The binding site on this anti-sigma factor antagonist from a Spirochaetota bacterium poses a mixed chemical problem. Its leucines, isoleucines and phenylalanine offer nonpolar surface, but they lie among hydroxyls and charges that need either water or a polar partner.

Target sequence: MKITRKSIDGLVIIKVEGSLVTEHIKQFEKEIYTALEKKNNIIIDFSELSFICSAGLSLLIASHKKAEPKKLKIVITGCSEDIIKLFKLTELDQHLQIKNTIEEARLYISSQ

Starting design, a 70-residue minibinder: SPENISLEEAEELFKQALKPVMKESSPEEVQKGREKFLSSLSPEQKKRIEEIVKKNPDSDVYKLYNAFIN

A model of the two together, with the target as the first chain:
Amino acid sequence: MKITRKSIDGLVIIKVEGSLVTEHIKQFEKEIYTALEKKNNIIIDFSELSFICSAGLSLLIASHKKAEPKKLKIVITGCSEDIIKLFKLTELDQHLQIKNTIEEARLYISSQ
Amino acid sequence: SPENISLEEAEELFKQALKPVMKESSPEEVQKGREKFLSSLSPEQKKRIEEIVKKNPDSDVYKLYNAFIN
């Protein structure tokens, strides 16, 4: 599992590659929460994510809840069909902002 | 019987186990809930579920199980 970060004025892009399992959740949490503390909107790039565990799914929901009072947006992009299916099976797609591409995510964030 | 869980029953079992916990819980609470749920299954139920998952690698139950166990 690899996490990389790119910062652009008021926006952080967090890319996650490989399998996001339980032992990686604290690292992923730190990247998200640090960006929110610095008042950044977040794009999570899952275009090279092959797997996400249940604790990872819970972190996505918890992160959205943490962002709301700060007036910050978290957008998930690049999900594979398998990841989208998992979101739908768990009904998390109803609680997450999901876009196909980083460009679509940037447009969504800028229109707020 | 518990030992004869079908593919559809296993799928529903994990859907229901995941939905309330993720809506209401931190990642840490999800981990503890996962351990509690797994400990409530008999060895026979665990074996049957693992057989279903192994035989059905493209199924919804496979996706749910692996998200839950890892």

All structures and effects on binding are computational predictions, not measurements. Initially, binder helix 4 lies against target F51, L86 and L89 and forms salt bridges with target D82 and K85, while helices 1 and 2 add packing. Mutations always refer to the binder, and each mutant is built from and compared with the baseline, the best design so far.

## M22I/Q31E

According to the prediction, M22I/Q31E binds about as well as the starting design, which remains the baseline. In helix 1, isoleucine keeps methionine's contacts with target T90 and L92 and adds L57. In helix 2, glutamate rests against target T22, which glutamine only grazes. The added packing brings no evident net benefit.

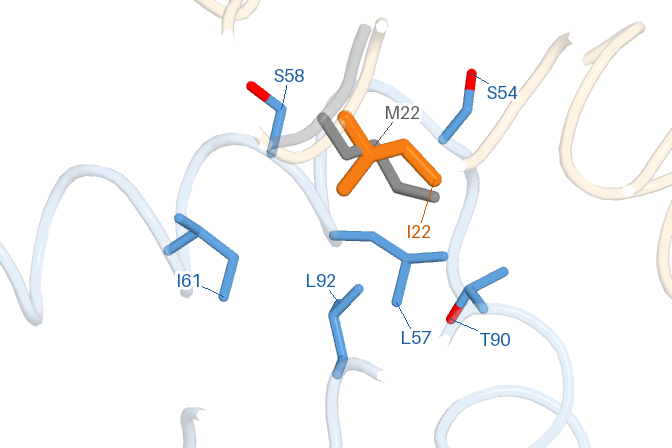
M22I near target L57, T90 and L92, with the old side chain gray, the new one orange and target residues blue. Only one of the repeated predictions is pictured each time, with dashes for its possible hydrogen bonds; the text counts only contacts that most of the models share.

## K19I/F68N/N70L

Consider K19I/F68N/N70L, which is predicted to bind far worse and cannot be placed reliably. In the baseline, binder K19 and F68 make little contact, whereas N70 touches target F51 and hydrogen-bonds to T22. Disturbing this C-terminal anchor is one possible cause.

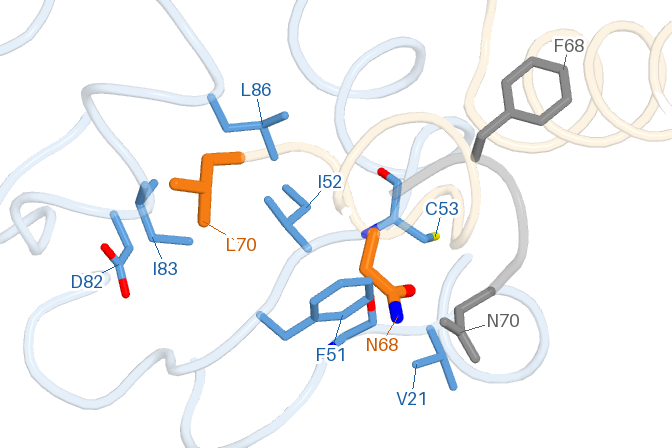
N70L and F68N, overlaid on the earlier pose, near target V21, F51 and C53.

## F14Y/Q31M

F14Y/Q31M improves predicted affinity and becomes the baseline. Methionine settles against target T22, plausibly suiting its methyl group better than glutamine does. Binder V30 gains target A55, although contacts with target T90 and S58 are lost. Position 14 makes no lasting contact either way, but an indirect contribution remains possible.

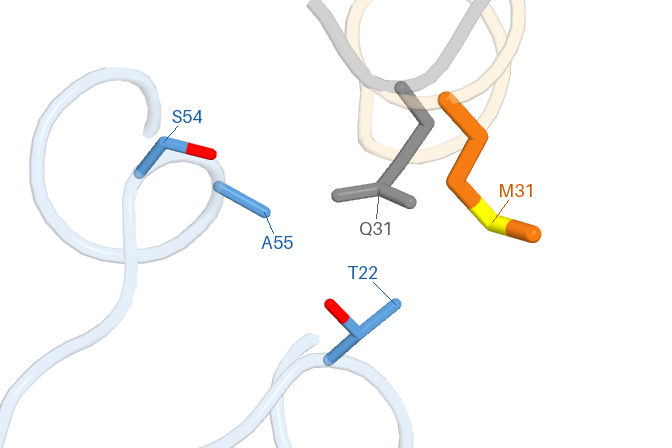
Q31M beside target T22, S54 and A55.

## N66F/N70I

N66F/N70I falls far below the baseline in predicted binding, with no dependable pose. Both asparagines lie against target F51, and binder N70 also hydrogen-bonds to target T22. An aromatic neighbor evidently does not ensure that hydrophobic replacements will fit.

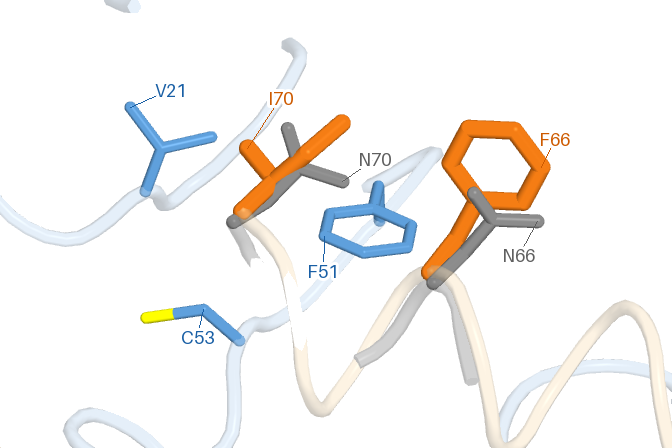
N70I and N66F near target V21, F51 and C53.

## M22V/E24H

As modelled, M22V/E24H binds much like the baseline and is not retained. Valine keeps target L92 and adds S54 and L57. In the adjoining loop, histidine loses a backbone hydrogen bond to target S58, while binder K23 gains one to target K65. These changes may offset one another.

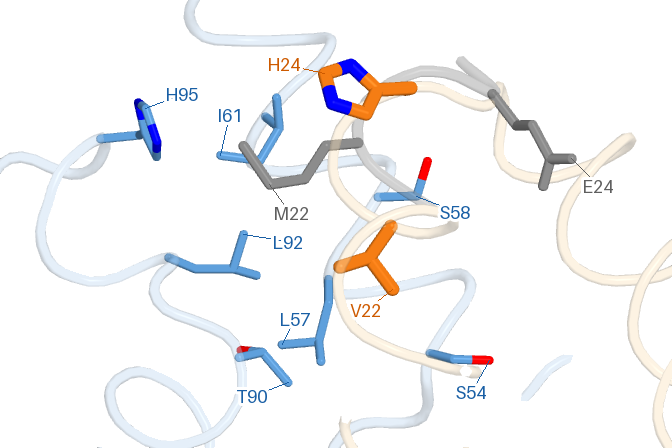
M22V and E24H near target S54, L57, S58 and L92.

## P27K/R34N

With P27K/R34N, binding is expected to worsen. Both helix 2 positions give up an interaction: lysine lacks proline's packing against target I25, and asparagine, perhaps too short, lacks arginine's hydrogen bond to target T22. Either loss could matter.

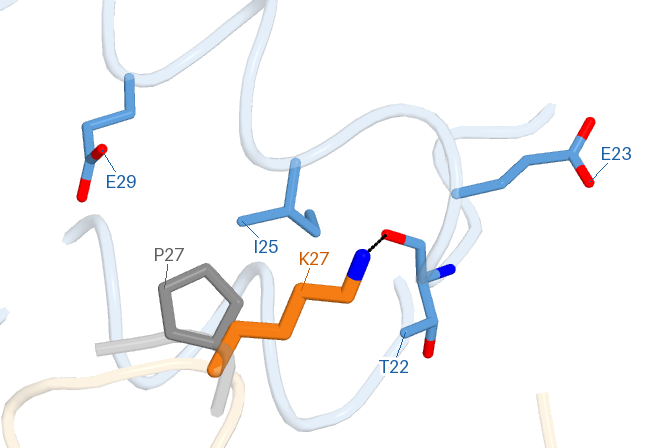
P27K near target T22, I25 and E29.

## L64S/F68G/N70Y

L64S/F68G/N70Y greatly weakens predicted affinity, leaving the binder's placement uncertain. It removes the leucine that meets target L89 and the asparagine bonded to target T22. Glycine may also loosen helix 4, and these effects cannot be separated.

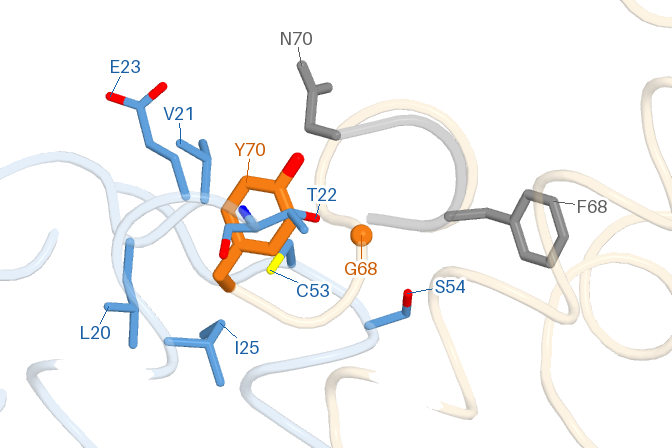
N70Y and F68G, superimposed on the earlier pose, near target V21, T22 and S54.

## M22I/F68M

M22I/F68M outperforms the baseline in predicted binding and replaces it. Isoleucine reaches target L57, T90 and L92, where methionine now meets only L92. Position 68 still just brushes target S54. Elsewhere, hydrogen bonds form to target K65 and S58, binder P27 gains target L59, and binder R34 loses its bond to target T22.

Branching plausibly suits this largely nonpolar patch. However, M22I gives no gain alongside Q31E, so its partner mutation or the background also appears to matter.

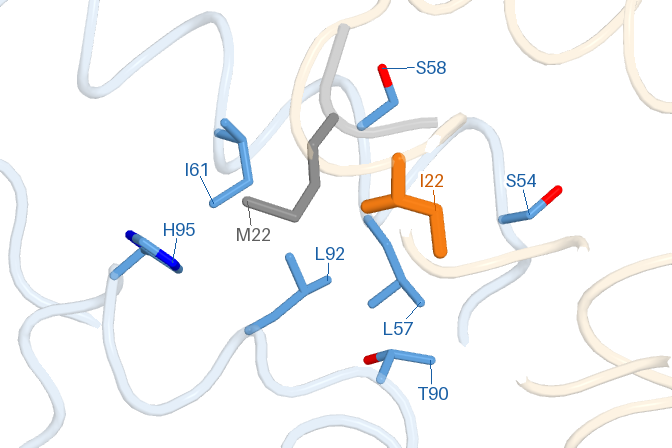
M22I among target L57, I61, T90 and L92.

## M31E/D60E

The prediction has M31E/D60E binding far worse than the baseline. Glutamate at 31 gives up most of the packing against target T22. Glutamate at 60, in helix 4, still touches target L89 but loses the salt bridge to K85, suggesting that length matters as well as charge.

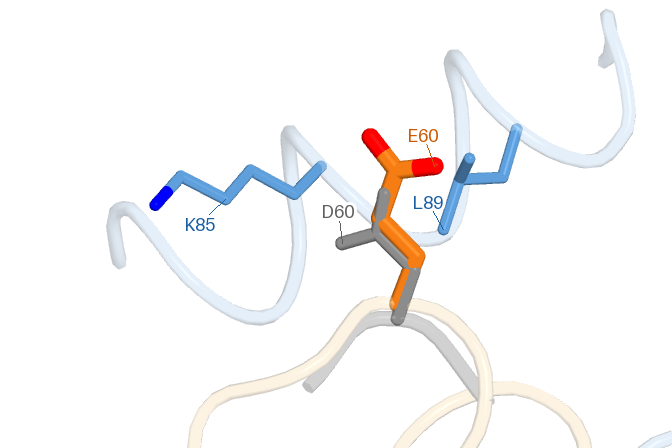
D60E beside target K85 and L89.

## P27D/Q45D

Take P27D/Q45D, which sharply reduces computed binding and yields no trustworthy pose. Binder Q45, in helix 3, has no stable target contact, whereas P27 lies against target I25 and L59. A carboxylate is probably a poor match for those nonpolar residues.

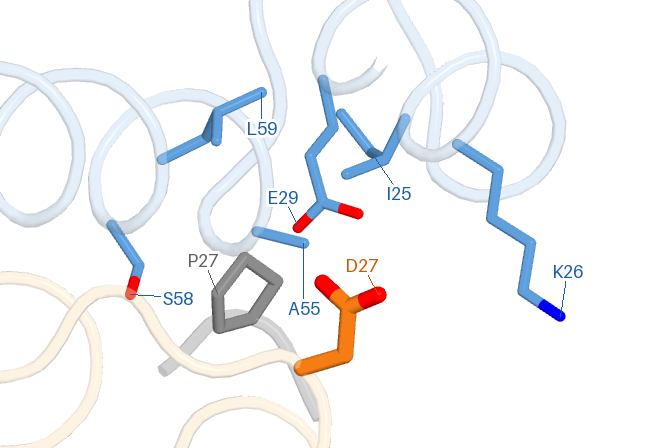
P27D, overlaid on the earlier pose, near target I25, E29 and L59.

## D60K/L64P

D60K/L64P severely weakens predicted affinity, and no reliable complex emerges. Lysine puts a positive charge where aspartate pairs with target K85. Proline removes leucine's packing against target L89 and may distort helix 4. Either could account for the decline.

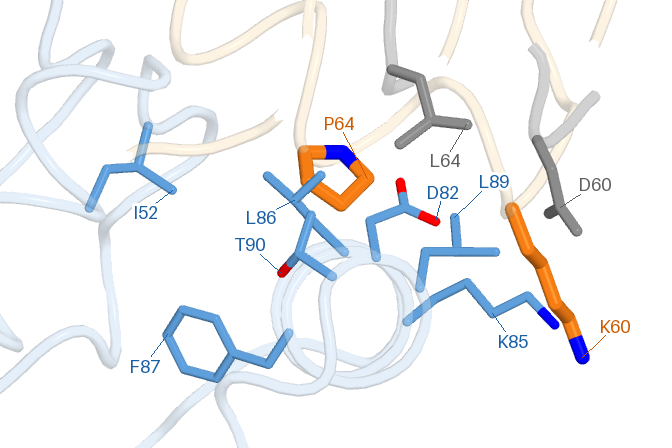
D60K and L64P, placed on the earlier pose, near target K85, L86 and L89.

## L41T/P43G

L41T/P43G trails the baseline in modelled binding. Neither loop position 41 nor helix 3 position 43 steadily contacts the target before or after, and binder M31 even gains target I25. The contacts do not explain this result.

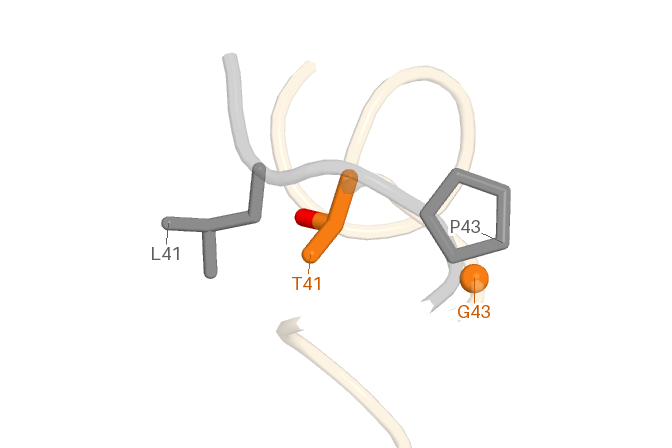
L41T and P43G, with no target residue close enough to show.

## E11K/K15R/V21I

According to the prediction, E11K/K15R/V21I binds better, and all three helix 1 mutations are carried forward. Lysine at 15 only skims target L89, whereas arginine packs against it, hydrogen-bonds to its backbone and forms a salt bridge with target E91. Binder K11 makes marginal contact and I21 none that persists, so arginine's broad, hydrogen-donating head is the likeliest contributor, though it is not tested alone.

Nearby, binder I22 gains target I61, and binder I22 and E24 replace S25 in bonding to target S58. Contacts with target K65 and L59 disappear.

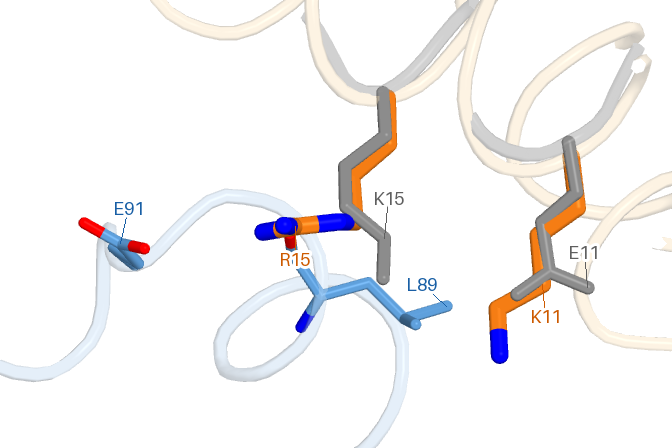
K15R and E11K beside target L89 and E91.

## E24R/D60S/A67S

Consider E24R/D60S/A67S, which is expected to worsen binding. Arginine preserves the backbone hydrogen bond to target S58, and serine at 67 adds a bond to the backbone of target I52. Serine at 60, however, cannot form the salt bridge with target K85, a loss that may outweigh the addition.

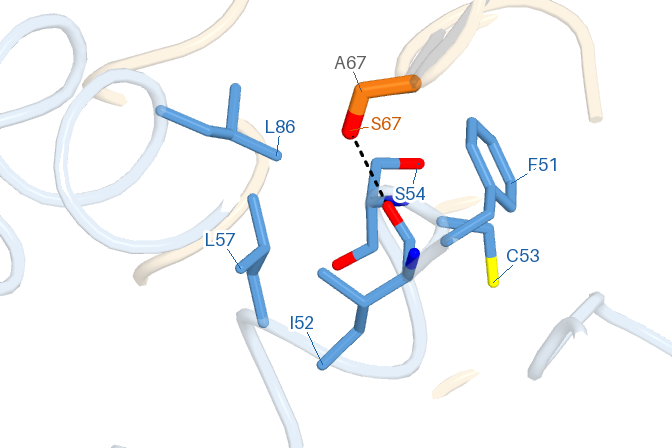
A67S near target I52, S54 and L86.

## P27D/P43G

P27D/P43G lowers predicted affinity by a wide margin, even though binder D58 no longer sits near the like charge of target D82. Aspartate loses proline's packing against target I25, and position 43 remains without steady contact. All three mutants that replace binder P27 fare poorly, which implicates the proline without isolating it.

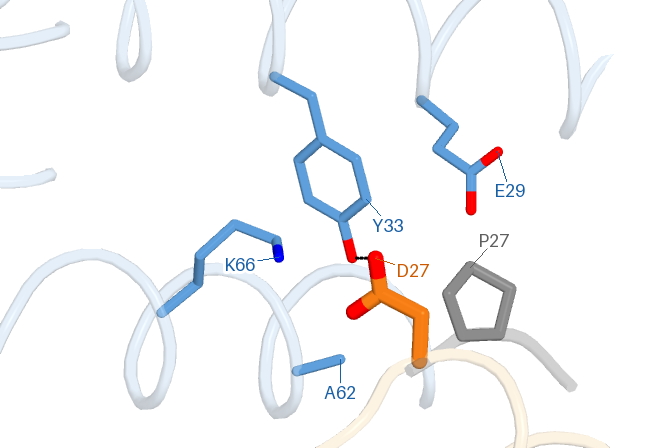
P27D, with the old binder overlaid on the new pose, near target E29, Y33, A62 and K66.

## L38F/S42K

L38F/S42K underperforms the baseline in computed binding. Neither position, in helix 2 and the following loop, holds a target contact in either design, so the interface offers no direct explanation.

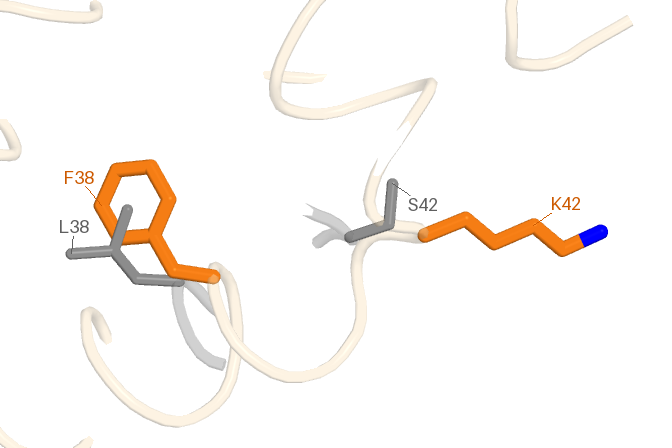
L38F and S42K, with no target residue within drawing range.

## M31E/L41T

M31E/L41T is predicted to bind far worse, with no convincing placement. Glutamate replaces the methionine resting on target T22, while binder L41 has no regular target partner. Both mutations also occur in earlier unfavorable mutants, so both may contribute.

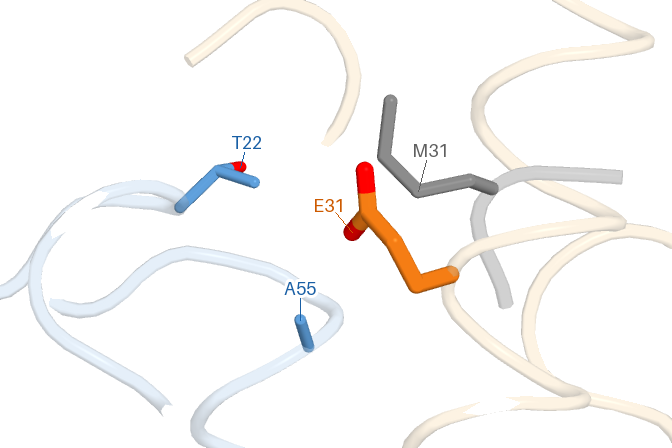
M31E near target T22 and A55.

## What the predictions favor

The best design carries E11K/F14Y/K15R/V21I/M22I/Q31M/F68M. It is predicted to bind far better than the starting design, with a confidently modelled interface.

Final sequence: SPENISLEEAKELYRQALKPIIKESSPEEVMKGREKFLSSLSPEQKKRIEEIVKKNPDSDVYKLYNAMIN

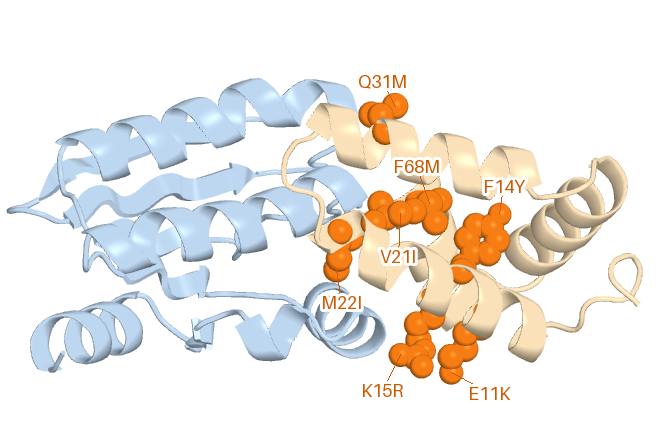
The final complex, with the target pale blue, the binder pale orange and side chains changed from the start as orange spheres.

The predictions favor nonpolar packing flanked by well-placed polar groups, although no mutation is tested singly. For packing, they favor a branched residue at binder position 22 against target L57, I61 and T90, proline at 27 against target I25, methionine at 31 against target T22, and leucine at 64 against target L89. For charge pairing, they favor arginine at 15 beside target E91 and aspartate at 60 beside target K85, with binder K19 and K63 supplying further salt bridges. At the C-terminal end, they favor keeping binder N66 and N70 against target F51 and the small A67 against target S54 and L86.

They disfavor mutants that put a charge at 27, exchange methionine 31 for glutamate, replace aspartate 60, make position 70 bulky or hydrophobic, or introduce proline or glycine into helix 4. Positions 38 and 41 to 43 also call for caution, since mutants there lose predicted affinity despite making no steady contact with the target at those positions.